Scientist: The target is a bacterial dinitrogenase iron-molybdenum cofactor biosynthesis protein: MLIGISIRGDHLDAPVDLRLGRAQMFLLVDSDTEQFKTLDPGAGQIQHGAGIQTAQMLLKAGVKAVISGDCGPKAFQVFQAAQVPLYSVTGGTAREALAAWRRQELPVIGQPGGMGHA

The starting binder is a nanobody, numbered sequentially along its chain: QVQLQESGGGLVQAGGSLTLSCAVSGLTVSRTDMGWFRQAPGKEREFVAAISSSGGSTYYTDSVKGRFTISRDNAKNTVFLQMNSLKPEDTAVYYCAADRVRGSGFTTTEVFYGYWGQGTQVTVSS

Folding the sequences together gives this model.
Amino acid sequence: MLIGISIRGDHLDAPVDLRLGRAQMFLLVDSDTEQFKTLDPGAGQIQHGAGIQTAQMLLKAGVKAVISGDCGPKAFQVFQAAQVPLYSVTGGTAREALAAWRRQELPVIGQPGGMGHA
Amino acid sequence: QVQLQESGGGLVQAGGSLTLSCAVSGLTVSRTDMGWFRQAPGKEREFVAAISSSGGSTYYTDSVKGRFTISRDNAKNTVFLQMNSLKPEDTAVYYCAADRVRGSGFTTTEVFYGYWGQGTQVTVSS
């Protein structure tokens, strides 16, 4: 399935970016083959609604789950309405996060964890 | 309203050739990674060939390298699969597919292809 991971960099070995709505980049990875693309969310160019726009871009790309550190309340509502689960990590690389997701070791985010960064 | 319509399938003897076409509307093939996938009876759909939007690089699964050629005609917004030296194991429904993701990089896995045609049957007799 297609997984979106917030990262700082452009590769599976890039560190996870713990802020979904202001992430530098997203890794879009096939969880079965580990083939991937990168998606620049453009969040730094937006004064308002960066988290909403990022969520909408990921949904349009066809992600079935998202891995990040936290999620603002407006972005969370977008993912919840689309029934796309959010998983939490505290650090490490995208590769480590994907492996932990496969082992079902990542907690699901059930409510917004931080203040919106719009 | 993206539409992909395959044509050119049929029955062919082993060693023969076919050209498949995929007419595309609702997106621009020169700006989209385009691919061909196939599904044989009782098997999962597998990657066959792709042409990238960036530079037009082509990719093939090992079993078709040297026999199949993917190409595009940007003026006609059409993608082609030239299939030569056909074998009975090439028998499948062939699908044209378009990448949904506007990002950097290239992949051969179907999870990135969000638009699909209905398929065209290719049958290679021994």

Colleague: All structures and binding effects here come from computation, not measurement.

Scientist: Could V111N give the binder a tighter hold on the target?

Colleague: No, the predicted hold is far looser than that of the starting design, our reference. V111, in the binder's CDR3 loop, rests against target D30. With asparagine, no reliable binding arrangement emerges, suggesting that a polar amide is a poor substitute for this small nonpolar contact.

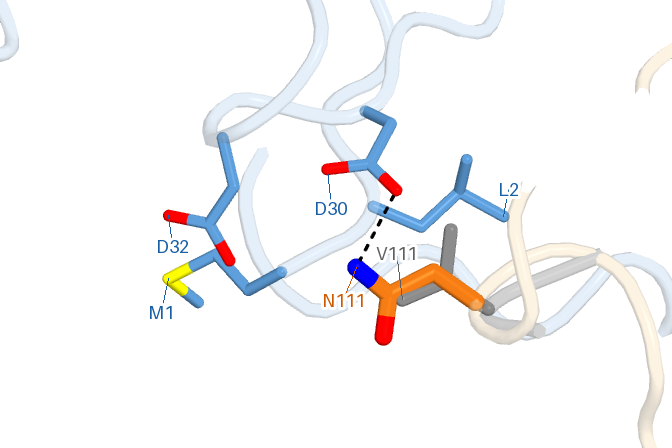
V111N beside target M1, L2, D30 and D32, with the old side chain gray, the new one orange and target residues blue. In every panel, a dashed line is a polar contact in that particular model; only those that persist from model to model count as bonds in the text.

Scientist: Would the V101L plus T109E variant bind better or worse than the reference?

Colleague: Far worse, by prediction, with no convincing complex. Binder V101 originally touches target L28, K37 and A61, while binder T109 hydrogen-bonds to target D30. Glutamate may repel that aspartate, though leucine's different shape could also contribute.

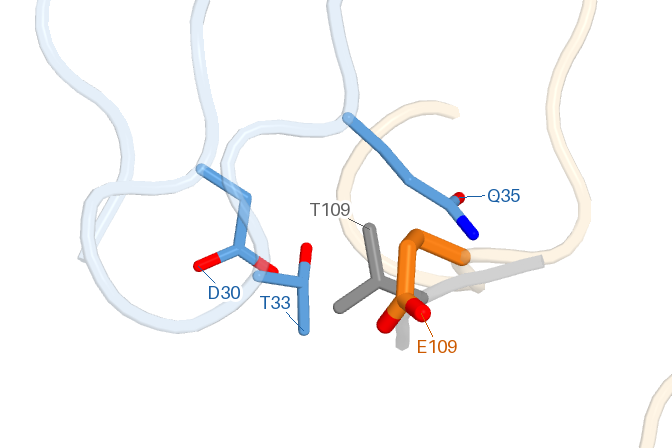
T109E with target D30, T33 and Q35.

Scientist: Is S104K likely to be harmful to binding?

Colleague: No, it is predicted to help, and this variant becomes the reference. Serine and lysine make the same backbone-to-backbone hydrogen bond with target T38, so that bond doesn't explain the gain. Elsewhere, binder F112 picks up contact with target D30.

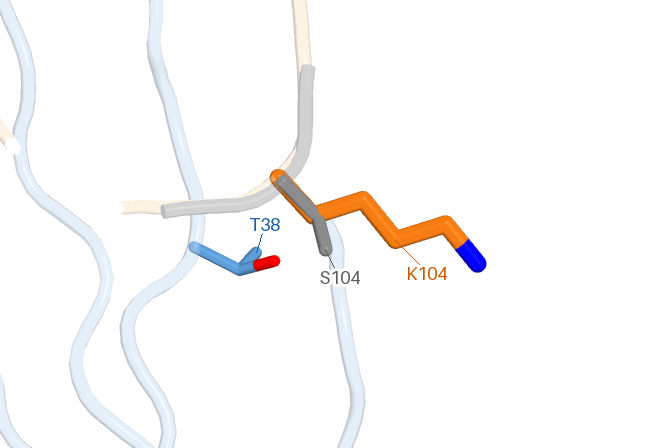
S104K with target T38.

Scientist: Is binding preserved, improved, or reduced following V101I?

Colleague: Reduced, in the prediction, so valine stays. Isoleucine touches the same target residues, L28, K37 and A61, but binder T107 loses contact with that lysine. The extra carbon may nudge the loop out of place.

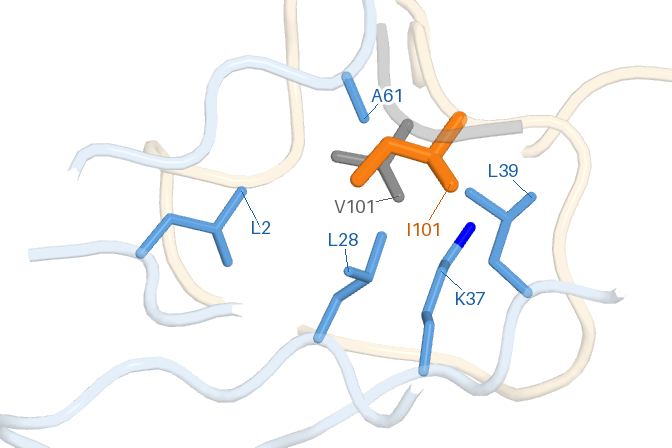
V101I with target L2, L28, K37, L39 and A61.

Scientist: Is the D33W variant a weaker or stronger partner for the target?

Colleague: Much weaker, it appears from the modelling. Binder D33, in CDR1, forms a salt bridge with target K37. Tryptophan removes the negative charge and adds a bulky ring, and either could explain why the binder finds no dependable position.

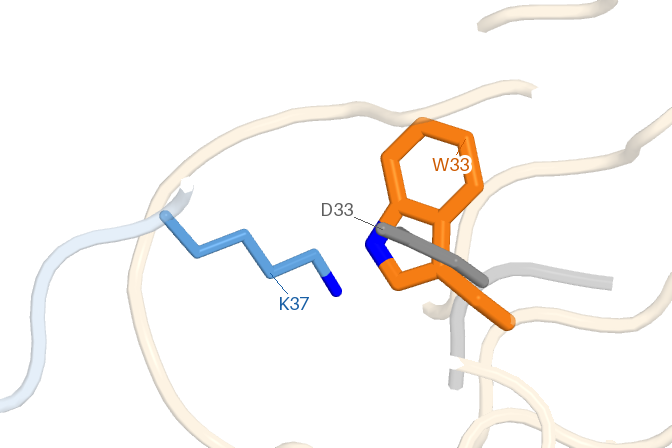
D33W with target K37.

Scientist: How would you rate K104R as a modification to binding?

Colleague: Neutral, most likely, on the computed result, so the reference keeps lysine. Arginine retains both the positive charge and the backbone hydrogen bond with target T38. A bond between main chains can often accommodate different side chains.

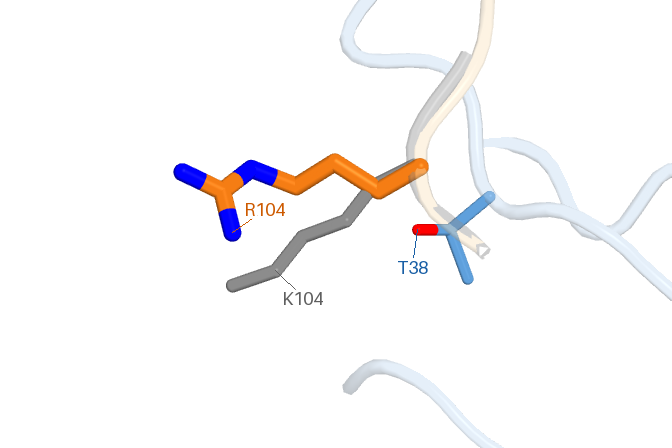
K104R with target T38.

Scientist: Could T107I with T108S give the binder a tighter hold?

Colleague: No, a far looser hold is predicted. Binder T107 lies against target Q35, F36 and K37, whereas isoleucine only grazes them. Serine at binder position 108 keeps threonine's hydrogen bonds to target Q35, but elsewhere packing against target T33 and D30 thins. The larger, nonpolar isoleucine looks the likelier problem, although the pair doesn't isolate it.

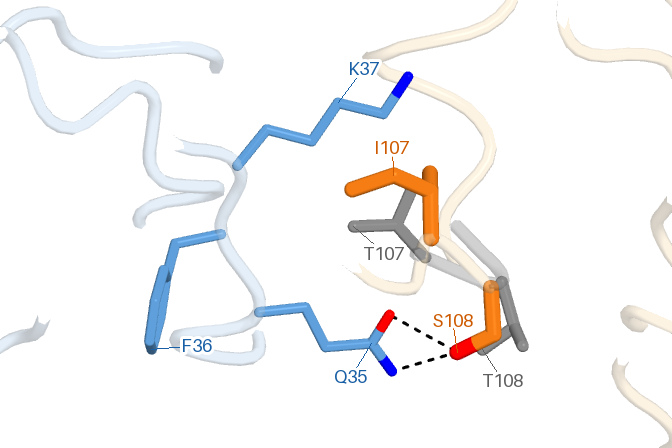
T107I and T108S with target Q35, F36 and K37.

Scientist: Would the R100H plus T108W variant bind better or worse than the reference?

Colleague: Better, by prediction, and both edits carry forward. Binder R100 hydrogen-bonds to the backbone of target K60; histidine instead bonds to the backbone of neighbouring A61 and nestles against that helix residue. Tryptophan gives up threonine's side-chain hydrogen bond to target Q35, but keeps the backbone one and adds packing there, plausibly through its broad ring.

Binder G105 also gains a backbone hydrogen bond to target K37, while binder F112 loses touch with target V29. Either edit, or both, could account for the benefit.

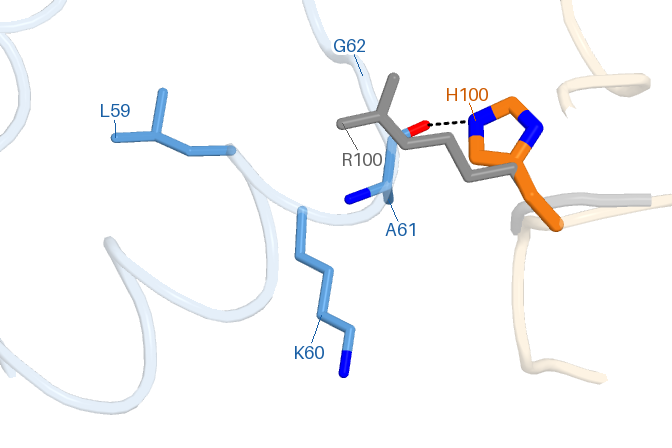
R100H with target L59, K60, A61 and G62.

Scientist: Is T109Y likely to harm binding?

Colleague: Yes, severe harm is expected, and no trustworthy complex emerges. Binder T109 hydrogen-bonds to target D30 while fitting against target T33 and Q35. Tyrosine also has a hydroxyl, but carries it at the far end of a ring, probably too far out to do the same job.

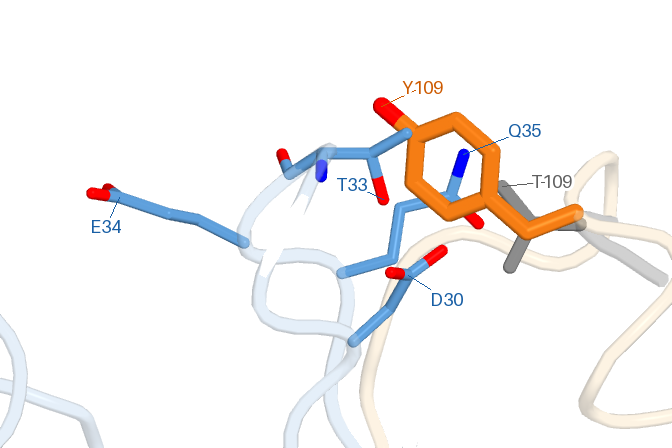
T109Y laid onto the earlier design's pose, with target D30, T33, E34 and Q35.

Scientist: Is binding preserved, improved, or reduced following D33W with T109S?

Colleague: Greatly reduced, as computed. The binder's D33 salt bridge gives way to a glancing contact with target K37, and binder V101 and G105 lose their contacts with that lysine. Serine keeps threonine's hydrogen bond to target D30, but its packing shifts from target T33 to D30. New contacts from binder W108 and F112 evidently don't compensate.

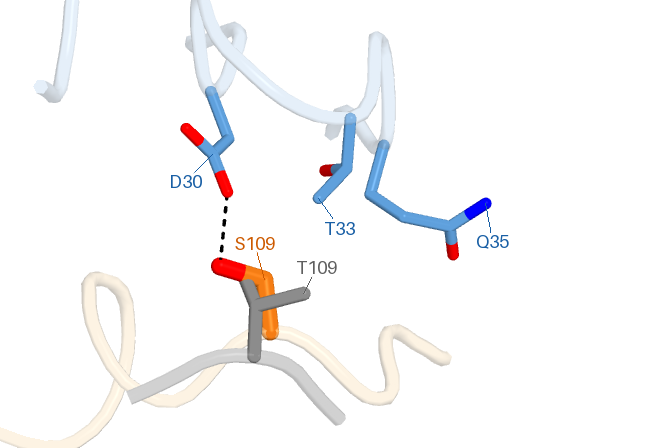
T109S with target D30, T33 and Q35.

Scientist: Does D33W alone make the current reference a weaker or stronger partner?

Colleague: Far weaker, the prediction suggests. Tryptophan makes no lasting contact in place of the salt bridge, and binder G105 and W108 lose their backbone hydrogen bonds to target K37 and Q35. This edit is thus damaging without T109S, perhaps because the bridge also helps seat CDR3.

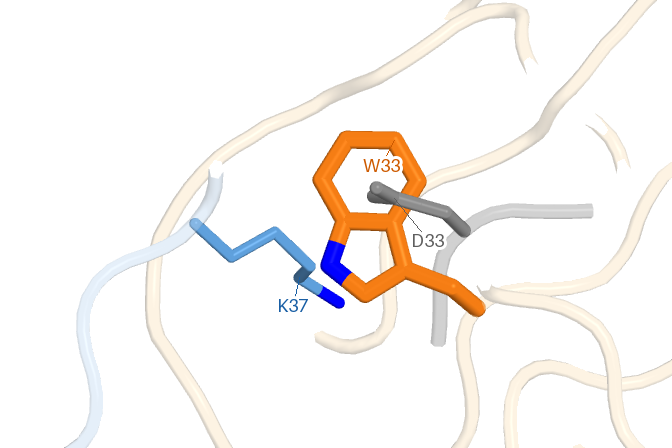
D33W with target K37.

Scientist: Rate D99E together with V101I as a change to binding.

Colleague: Beneficial, according to the prediction, making this the new reference. Glutamate preserves aspartate's salt bridge to target K37 with a longer reach. In the outgoing reference, binder V101 touches target K37 and A61; isoleucine reaches target L28 as well. Since V101I alone fares worse in the earlier setting, its effect may depend on its neighbours, or glutamate may outweigh its cost.

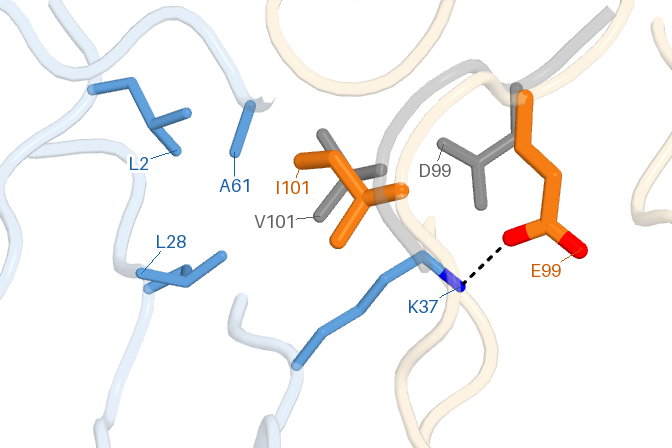
V101I and D99E with target L2, L28, K37 and A61.

Scientist: Could H100Y with F112Q tighten the binder's hold?

Colleague: No, the modelled hold is far looser, with no credible placement on the target. Binder H100 engages target A61, and binder F112 covers target L2, L28, D30, Q35, F36 and K37. Polar glutamine probably cannot replace an aromatic ring on that partly hydrophobic patch, though the larger tyrosine may share the blame.

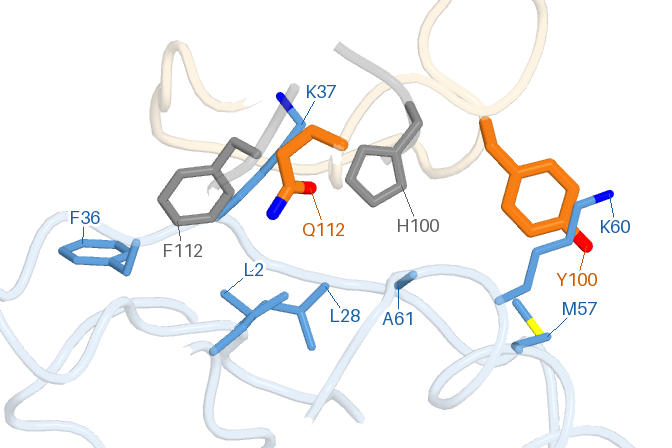
F112Q and H100Y with target L2, L28, F36, K37, M57, K60 and A61.

Scientist: Would the H100R plus T109S variant bind better or worse than the reference?

Colleague: Much worse, as modelled. Arginine lies along target K60, A61 and G62 without histidine's hydrogen bond. Serine still bonds to target D30 but loses threonine's packing on target T33 and Q35, perhaps for want of the methyl group. Binder I101 and F112 also shed contacts, and neither edit can be singled out.

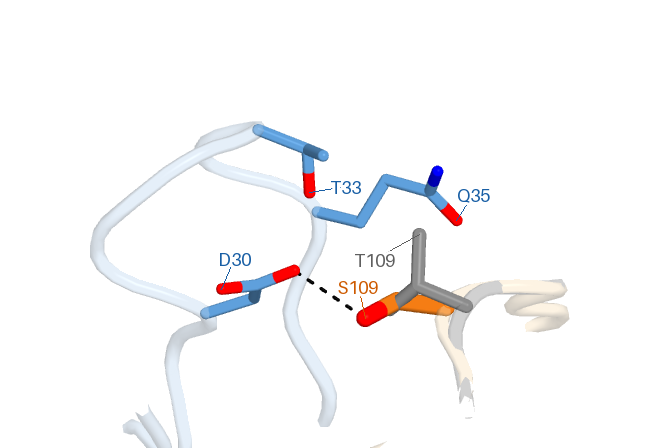
T109S with target D30, T33 and Q35.

Scientist: Is H100R with W108S likely to be harmful?

Colleague: Yes, harm is predicted. Arginine touches target A61 but drops the hydrogen bond to its backbone. Serine trades tryptophan's packing on target Q35 for a side-chain hydrogen bond. Binder I101 gains target L39 but leaves L28 and K37; both H100R variants show that loss, hinting that histidine helps position its neighbour.

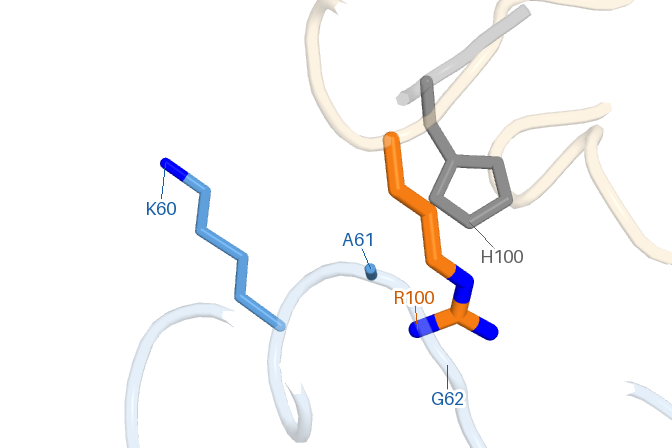
H100R with target K60, A61 and G62.

Scientist: Following D33W and W108S, is binding preserved, improved, or reduced?

Colleague: Sharply reduced, by computation. Binder W33 merely brushes target K37 where aspartate forms a salt bridge, and serine again swaps packing on target Q35 for a hydrogen bond. Contacts with target M1, L2 and T33 also fall away. This fits the other D33W variants, though W108S may add to the cost.

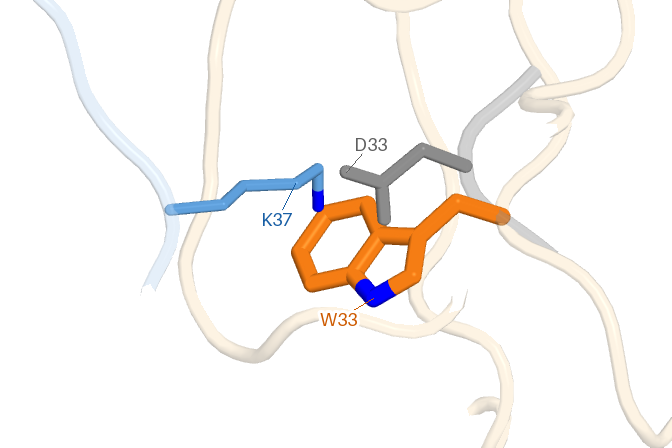
D33W with target K37.

Scientist: Is the K104I plus T109V variant a weaker or stronger partner?

Colleague: Far weaker, it appears from the prediction. Isoleucine loses lysine's charge, yet keeps the backbone pairing with target T38 and adds a hydrogen bond there. Valine resembles threonine in shape and sits against target D30, T33 and Q35, but has no hydroxyl to bond with the aspartate. That is a plausible cause, though not an isolated one, and binder G105, T107 and V111 lose contacts too.

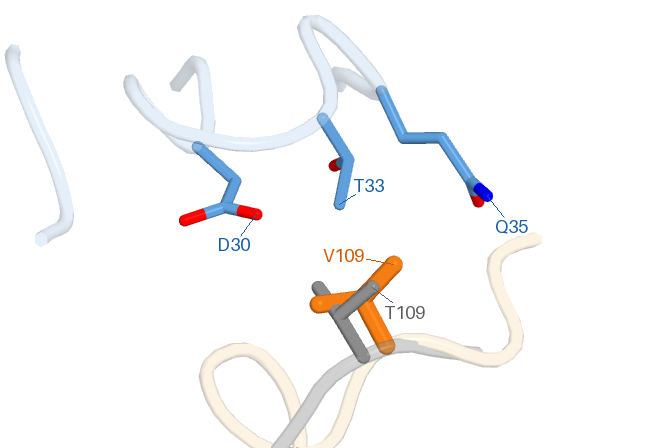
T109V with target D30, T33 and Q35.

Scientist: Which design comes out best overall?

Colleague: The one carrying D99E, R100H, V101I, S104K and T108W, which has a confidently modelled interface and is predicted to bind far better than the start: QVQLQESGGGLVQAGGSLTLSCAVSGLTVSRTDMGWFRQAPGKEREFVAAISSSGGSTYYTDSVKGRFTISRDNAKNTVFLQMNSLKPEDTAVYYCAAEHIRGKGFTWTEVFYGYWGQGTQVTVSS

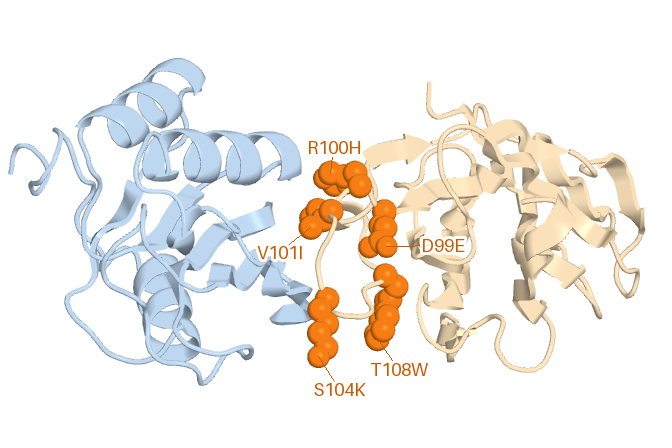
The final complex, with the target pale blue, the binder pale orange and side chains that differ from the start as orange spheres.

Scientist: What does this target want from a binder?

Colleague: The predictions favor acidic binder residues, D33 and E99, around target K37, and a CDR3 that follows the target's Q35 to T38 strand through backbone hydrogen bonds from positions 104, 105 and 108. Lysine and arginine serve about equally at 104.

They also favor compact threonines at binder positions 107 and 109, the latter offering its hydroxyl to target D30, and nonpolar V111 and F112 over the patch around target L2, L28 and D30. Binder H100 at target A61 and binder W108 at target Q35 are supported as a pair, as are binder E99 and I101.

The predictions argue against tryptophan at binder position 33, tyrosine at 109 and asparagine at 111. With less certainty, because the edits come in pairs, they also discourage isoleucine at 107, glutamine at 112, and glutamate, serine or valine at 109.